User: The target is a DUF3168 domain-containing protein from Psychrobacter.

Target sequence: MDASKLIKSVLDPIVAGRVYPLKVPETAAAIVKGKPYIVYTPITSIDITTDDGHTGHERVPIQIDVYATTYGEANDTMKLALKQISNNIEGAAFDGRSPFPDPDLYRQTADIRIWGTIF

Starting nanobody, numbered sequentially: QVQLVESGGGSVQAGGSLRLSCAASGVTSDIDIMGWFRQAPGKQREFVAAIMVGSGYTYYADSVKGRFTITRDNAKNTMYLQMDSLKPEDTAVYYCNAVRYDSSGDYDDYWGQGTQVTVSS

Predicted complex (target, then binder):
């Protein structure tokens, strides 16, 4: 199961498909302008740690970032995103969330782990 | 790589319709976003419409909402822009765009050569 595609499919409905891996392309700047959007960052390094290797299947760590033009919208969008993940991805684990400074927008960051592969 | 070829441009009277096509070829299985931009003489290139290839969500510039419809035929790797109720201010060269994310987290974007749309009053 491709964790990247799974997280996008689950989160797309919250923000009308404005869900991007890693960064928003310059050509999509108009798509996201003035609207909440989500960036997710799967960990692709070999340092992904299993709990102890019992199954050979591992949770993929993923950072979720919500950007919006107001603090309330970023916070509300993140709450919905985490609820969508919890409701639609069996065995998802949540490690925390916090606001994060951004020079131009309000940003909320959350760390999750879901079953699947990055490769 | 991805090659994009636009077609369907031409001249039409105000209130008329045109349908643009963009055929994608090459390594197309990983295209994430397709869209249309336009550039009128002396102006900056501006966003017109986009479609998320996987989800099918569509987006429109405010100036074209309700008049333009973007669609995609996945089997043919072809995107369309149906343009109805055309106005003289829609006159521009229309460019097809595609975005593909690579495995390193960067992206490539690809542009067609453009097709002229001219709307006469």
């Amino acid at each position: 199961m491709d964790a990247s595609k799974l997280i996008k499919s689950v989160l797309d409905p919250i923000v009308a498909g404005r869900v991007y891996p890693l960064k928003v392309p310059e050509t999509a700047a108009a798509i996201v302008k003035g609207k909440p959007y989500i960036v997710y960052t799967p960990i692709t390094s070999i340092d992904i740690t299993t709990d102890d290797g019992h199954t050979g299947h591992e949770r993929v760590p993923i950072q979720i970032d919500v950007y919006a033009t107001t603090y309330g919208e970023a916070n509300d969008t993140m709450k919905l995103a985490l609820k969508q993940i919890s409701n639609n991805i069996e065995g998802a684990a949540f490690d925390g969330r916090s606001p994060f400074p951004d020079p131009d927008l309000y940003r909320q960051t959350a760390d999750i782990r879901i079953w699947g592969t990055i490769f | 790589q991805v090659q994009l070829v636009e077609s369907g441009g031409g001249s039409v009277q105000a209130g008329g319709s045109l349908r643009l096509s963009c055929a994608a070829s090459g390594v197309t299985s990983d295209i994430d976003i397709m869209g249309w931009f336009r550039q009128a003489p002396g102006k900056q290139r501006e966003f017109v419409a986009a479609i998320m290839v996987g989800s099918g969500y569509t987006y429109y510039a405010d100036s074209v909402k309700g008049r333009f419809t973007i669609t995609r035929d996945n089997a043919k790797n072809t995107m369309y822009l149906q343009m109805d109720s055309l106005k003289p201010e829609d006159t521009a060269v229309y460019y097809c765009n595609a975005v593909r994310y690579d495995s390193s987290g960067d992206y490539d974007d690809y542009w067609g050569q453009g097709t002229q749309v001219t709307v006469s009053s």

All structures and binding outcomes here are computed, not measured.

If we swap in G54→L and D106→Y, is the binder predicted to hold the target any differently?

Reply: Binder G54 in CDR2 has no steady contact, and D106 in CDR3 grazes target L22. The modelled hold is far weaker, with no reliable placement on the target. Two bulky additions may crowd these loops.

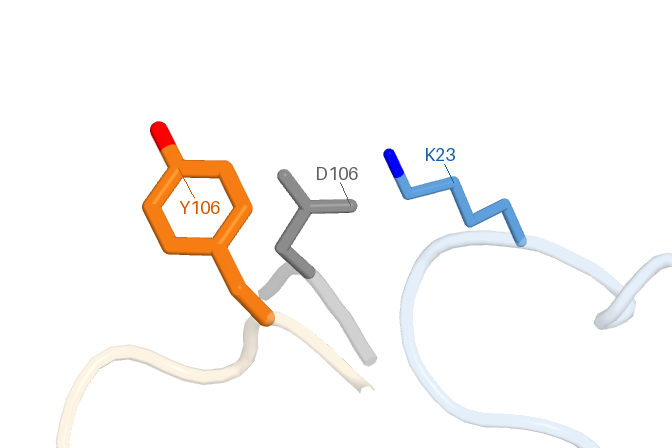
D106→Y, overlaid on the earlier pose, appears near target K23, with the old side chain gray, the new one orange and target residues blue. These views use one predicted model apiece and draw its polar contacts as dashes; the text goes by what most predictions agree on, which may be fewer bonds.

User: Relative to the baseline, is D106→Y with D109→N a tighter or a looser predicted binder?

Reply: Binder D106 skims target L22, while D109, also in CDR3, rests on target T27. The prediction is looser, with an uncertain pose. Tyrosine at 106 is common to both setbacks, making it a suspect.

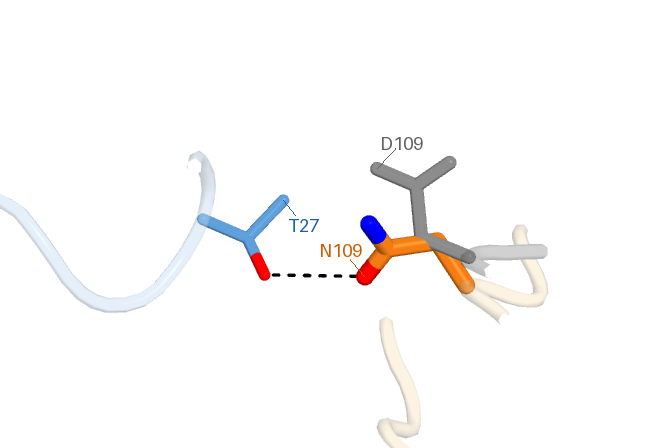
D109→N is shown with target T27.

User: Do M52→L and Y59→K weaken the predicted interaction?

Reply: In CDR2, M52 lies against target Y20 and I31, and Y59 touches target R18 and I31 while hydrogen-bonding to the A16 backbone. Yes, the predicted interaction weakens greatly, and no dependable pose emerges. Lysine may be a poor substitute for the ring, bringing positive charge near target R18.

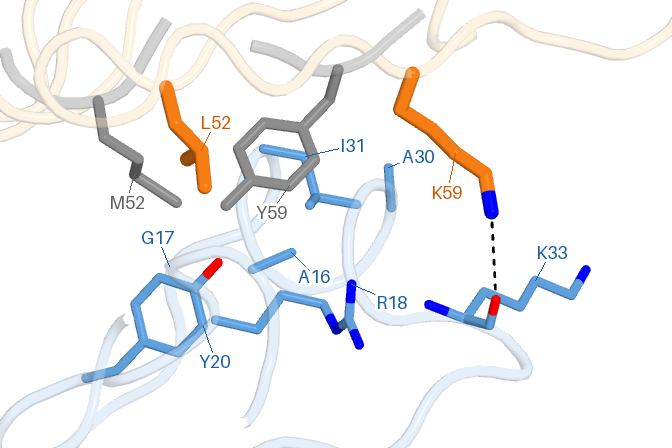
Y59→K and M52→L are shown with target A16, G17, R18, Y20, A30, I31 and K33.

User: Does the variant with I33→G, V99→I and Y101→F enhance predicted binding?

Reply: Binder I33 in CDR1 brushes target Y20. In CDR3, V99 meets target P25, and Y101 covers P21 and P25 and hydrogen-bonds to the K23 backbone. No, predicted binding falls sharply. A side chain and a hydroxyl disappear together, but without a trustworthy pose the cause stays open.

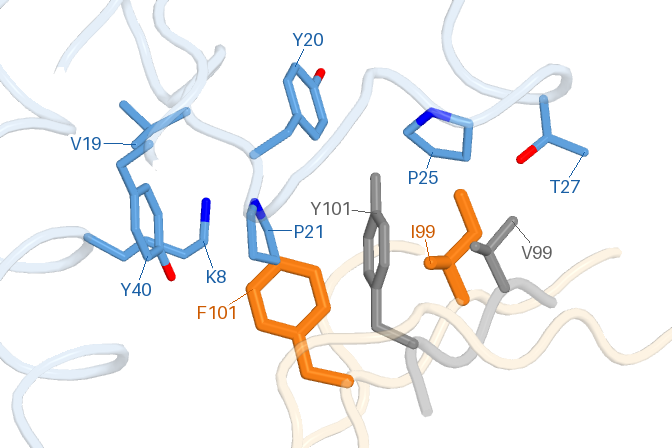
Y101→F and V99→I are shown with target K8, V19, Y20, P21, P25, T27 and Y40.

User: Consider A50→V, Y57→F and D106→N. Do they raise, lower or preserve predicted binding?

Reply: In CDR2, A50 touches target I31 and Y57 lies over target A16 and G17; binder D106 just reaches target L22. They lower predicted binding substantially, leaving the placement unresolved. Each change is chemically modest, and the contacts single out none of them.

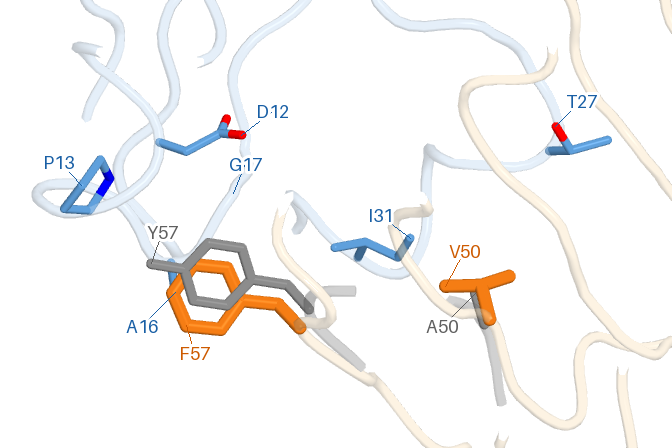
Y57→F and A50→V are shown with target D12, P13, A16, G17, T27 and I31.

User: With G105→V and D106→R swapped in, does the modelled hold change?

Reply: Both CDR3 residues only skim target L22. Yes, the binder is predicted to lose much of its hold and has no convincing pose. Valine could restrict a turn that needs glycine, or arginine could be repelled by target K23.

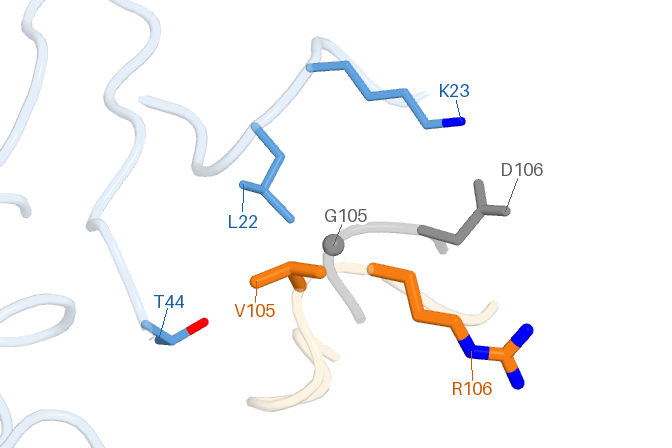
G105→V and D106→R are shown with target L22, K23 and T44.

User: Is M52→G with D109→N expected to be tighter or looser than the baseline?

Reply: Binder M52 leans on target Y20 and I31, and D109 on target T27. The prediction is far tighter, and this becomes the baseline. G52 makes no steady contact, while N109 stays against T27 and adds a hydrogen bond. Binder D30 and D32 gain salt bridges to target K5 and K8, though Y101 loses target P25 and its K23 bond. Removing methionine may let the binder settle differently, and a neutral amide may suit T27; their shares cannot be separated.

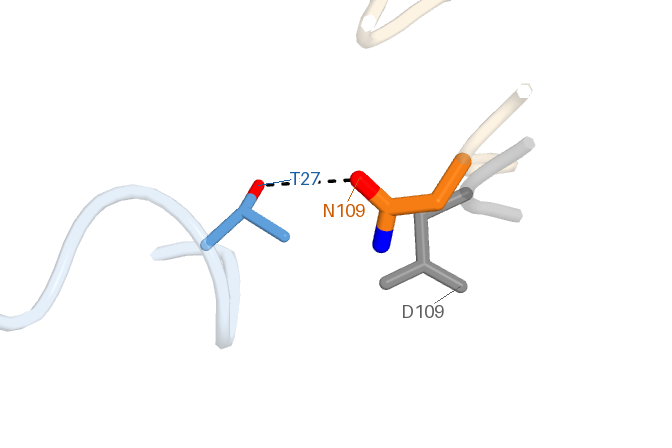
D109→N is shown beside target T27.

User: Do Y57→R and N97→S weaken the predicted interaction?

Reply: Binder Y57 covers target A16 and G17, and N97 in CDR3 touches target T27. No, the predicted interaction is essentially unaffected, and the baseline stays. The pose shifts: R57 forms a salt bridge with target D12, S97 hydrogen-bonds to T27, and framework R45 pairs with target E26. Binder Y107 loses its bond to the E26 backbone and N109 its packing on T27, so gains and losses may cancel.

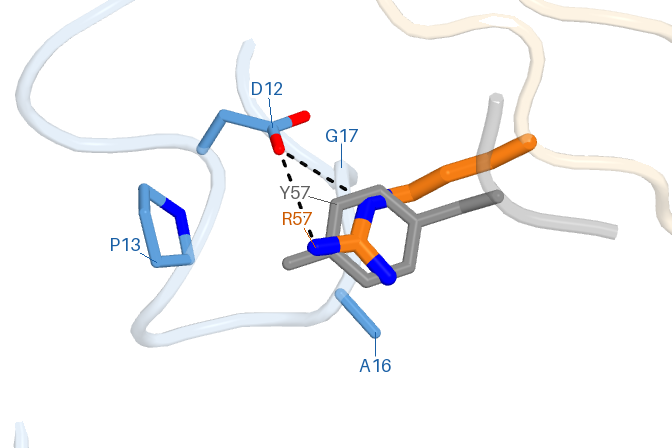
Y57→R is shown with target D12, P13, A16 and G17.

User: Does combining D32→L, Y57→D and D106→Y enhance predicted binding?

Reply: Binder D32 pairs with target K8, Y57 rests on target A16 and G17, and D106 grazes target L22 and K23. No, predicted binding drops steeply, with no reliable pose. Aspartate at 57 could repel target D12, but the removed salt bridge and the tyrosine at 106 are also candidates.

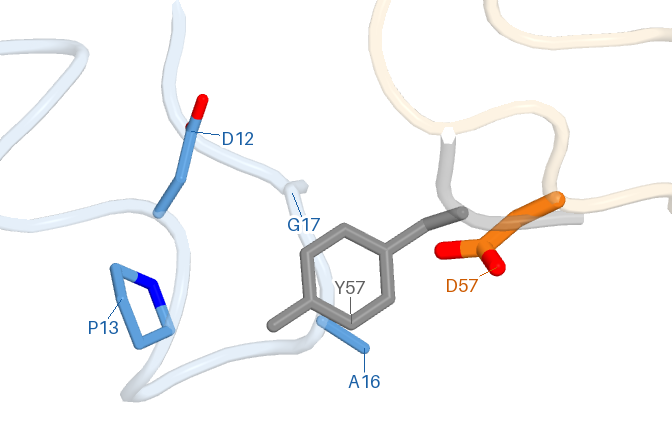
Y57→D is shown with target D12, P13, A16 and G17.

User: Consider S55→G, D106→Y and N109→D. Is predicted binding raised, lowered or preserved?

Reply: Binder S55 in CDR2 brushes target D12, D106 brushes target L22 and K23, and N109 packs against and hydrogen-bonds to target T27. Predicted binding is lowered greatly. G55 has no steady contact, Y106 only skims L22, and D109 keeps the hydrogen bond without the packing. These small changes hardly explain the drop, though charge beside T27 may be costly.

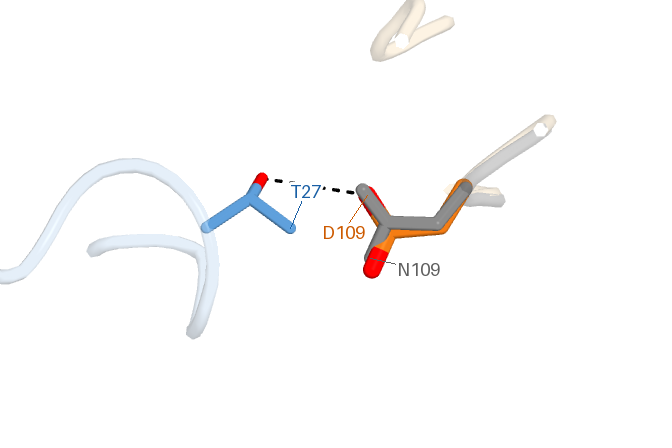
N109→D is shown with target T27.

User: If we swap in I33→Y and A50→T, is the predicted hold any different?

Reply: Binder I33 lightly touches target Y20, A28 and I31, and A50 grazes I31 too. Yes, the modelled hold weakens. Y33 lies against target K8 and Y20 and hydrogen-bonds to K8 and the G17 and V19 backbones, while T50 meets I31. However, binder D32 loses its salt bridge and N109 its packing on target T27. The larger residues may disturb the fit more than their new contacts repay.

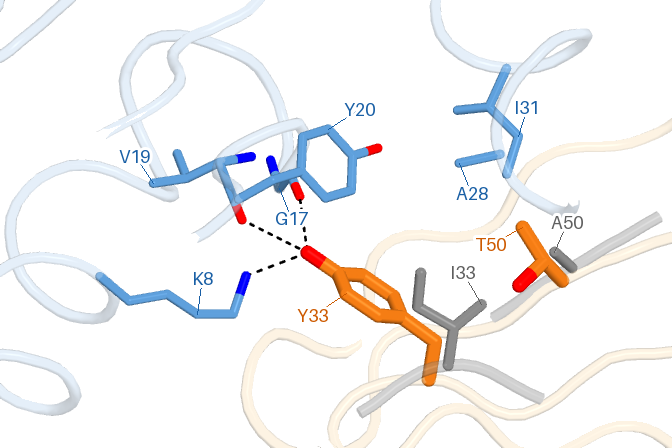
I33→Y and A50→T are shown with target K8, G17, V19, Y20, A28 and I31.

User: Against the baseline, do D30→E, D32→I and I33→L give a tighter or a looser predicted binder?

Reply: In CDR1, D30 and D32 form salt bridges with target K5 and K8, and I33 skims target Y20, A28 and I31. The prediction is tighter, and all three mutations join the baseline. E30 and I32 make no steady contact, but L33 packs against target I31. Binder N97 gains a hydrogen bond to target T27 as N109 eases away, Y101 reaches target L22, and Y107 trades its backbone bond from target E26 to P21. Better CDR3 seating may outweigh the salt bridges, which often contribute little when exposed to water.

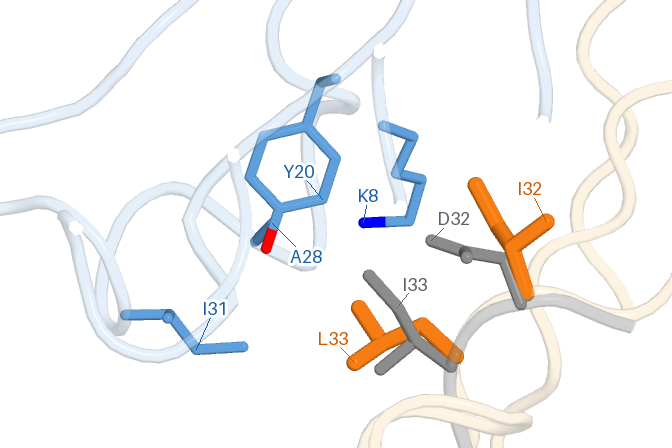
I33→L and D32→I are shown with target K8, Y20, A28 and I31.

User: Do N97→T and Y101→G weaken the predicted interaction?

Reply: Binder N97 touches and hydrogen-bonds to target T27, and Y101 lies on target P21 and L22. Yes, the predicted interaction weakens. Neither replacement keeps a steady contact. Binder S103 gains a bond to the target F119 backbone, apparently too little to replace an aromatic surface and the T27 bond.

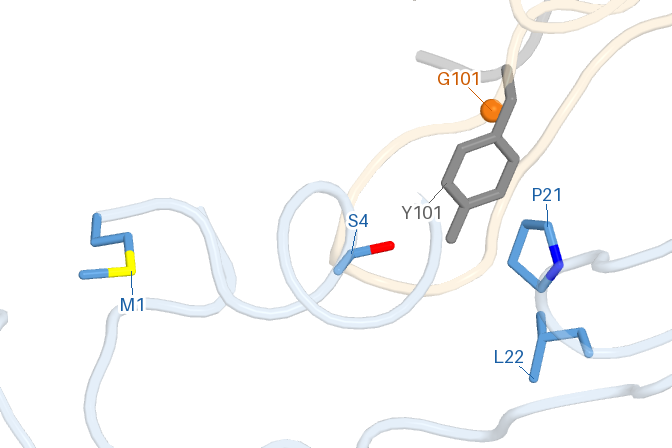
Y101→G is shown with target M1, S4, P21 and L22.

User: Does the variant with E30→D, L33→I and D106→G enhance predicted binding?

Reply: Binder L33 rests on target I31, while E30 and D106 have no steady partners. No, predicted binding is about unaltered, so the baseline stands. D30 regains the salt bridge to target K5, I33 meets target Y20, and G106 stays out of contact. This suggests that the K5 bridge adds little and that position 106 does not require an acid.

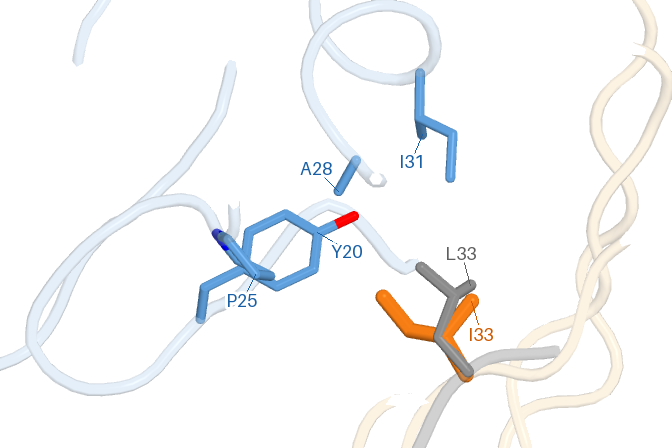
L33→I is shown with target Y20, P25, A28 and I31.

User: Consider I32→D, L33→I and N109→D. Do they raise, lower or preserve predicted binding?

Reply: Binder I32 has no steady partner, L33 contacts target I31, and N109 now only grazes target T27. They lower predicted binding sharply. D32 and I33 make only glancing contacts, D109 packs against and hydrogen-bonds to T27, and binder D106 pairs with target K23. Meanwhile, binder N97 loses its T27 bond, Y101 leaves target L22, and Y107 loses its bond to target P21. Since L33→I was tolerated in the previous variant, the added aspartates are likelier causes.

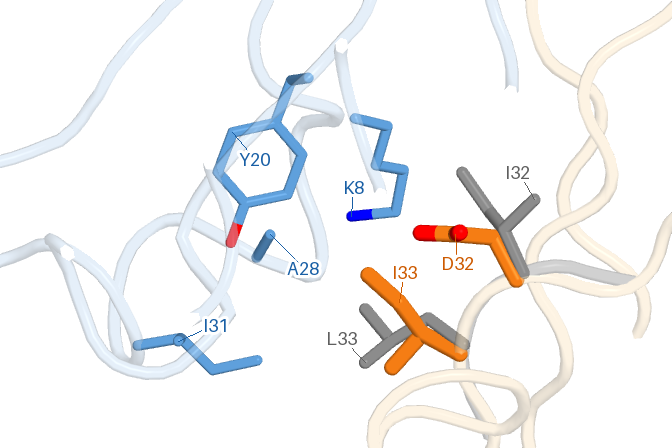
L33→I and I32→D are shown with target K8, Y20, A28 and I31.

User: With Y59→F and V99→Y swapped in, does the modelled hold change?

Reply: Binder Y59 hydrogen-bonds to the target A16 backbone and touches target I31, and V99 sits against target P25. Yes, the predicted hold weakens. F59 contacts target G17 and I31 but lacks the bonding hydroxyl, and Y99 stays on P25. Despite new contacts elsewhere, binder N97 loses its bond to target T27 and Y107 leaves target P21. The missing hydroxyl or extra bulk in CDR3 could be responsible.

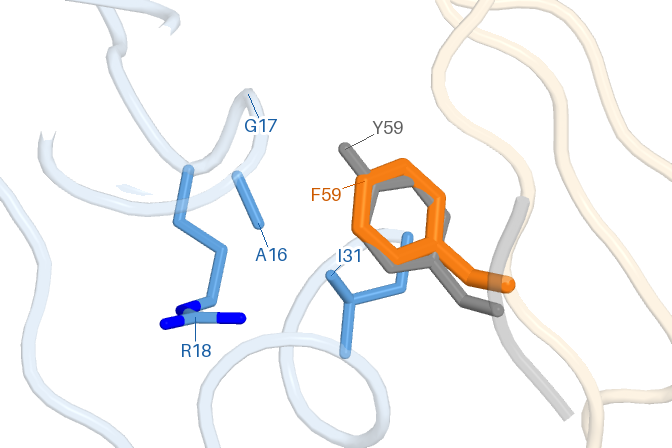
Y59→F is shown with target A16, G17, R18 and I31.

User: Is the variant with G54→I, Y57→D and Y107→F predicted to be tighter or looser than the baseline?

Reply: Binder G54 has no steady contact, and Y57 covers target D12, A16 and G17. Y107 lies along target P21, K23 and P25, hydrogen-bonding to the P21 and K23 backbones. The prediction is far looser, with no credible pose. Bulk at 54, an acid facing target D12 and the lost hydroxyl at 107 could each contribute.

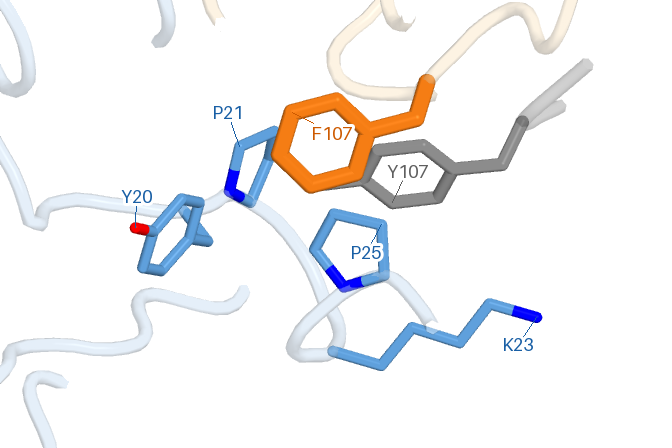
Y107→F is shown with target Y20, P21, K23 and P25.

User: Which design is best overall, and what does this target want?

Reply: The best carries D30→E, D32→I, I33→L, M52→G and D109→N. It is predicted to bind far better than the start, with a confidently modelled interface.

Final sequence: QVQLVESGGGSVQAGGSLRLSCAASGVTSEIILMGWFRQAPGKQREFVAAIGVGSGYTYYADSVKGRFTITRDNAKNTMYLQMDSLKPEDTAVYYCNAVRYDSSGDYDNYWGQGTQVTVSS

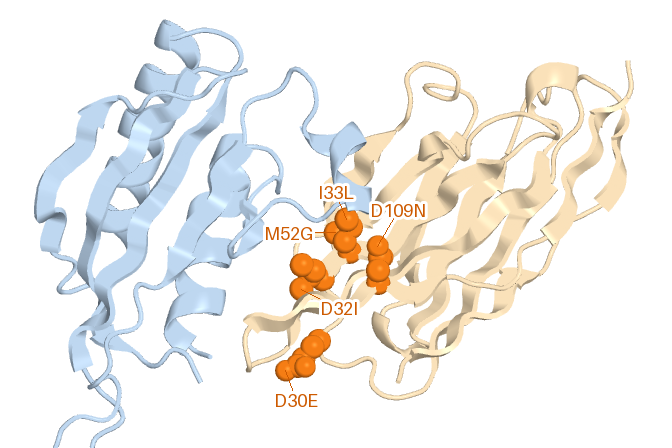
The whole final complex shows the target in pale blue and the binder in pale orange, with side chains that differ from the start as orange spheres.

The predictions favor aromatic and nonpolar surfaces backed by neutral hydrogen bonds. Binder Y101, Y107 and V99 cover the target loop from P21 to P25, where Y107 also bonds to the backbone. Framework F37 and W111 flank target T27, and N97 supplies a hydrogen bond that serine can also make. Binder L33, F47 and Y59 gather around target I31, with Y59 bonding to the target A16 backbone. Near target D12, binder position 57 suits tyrosine and appears to tolerate arginine.

They also favor glycine at binder position 52 together with asparagine at 109, while CDR1 salt bridges appear dispensable. They disfavor aspartate at 57 or 109, bulk at 54 or 106, tyrosine at 33 or 99, and replacing the tyrosines at 59, 101 and 107. Because every variant combines mutations, these single-position preferences remain inferences.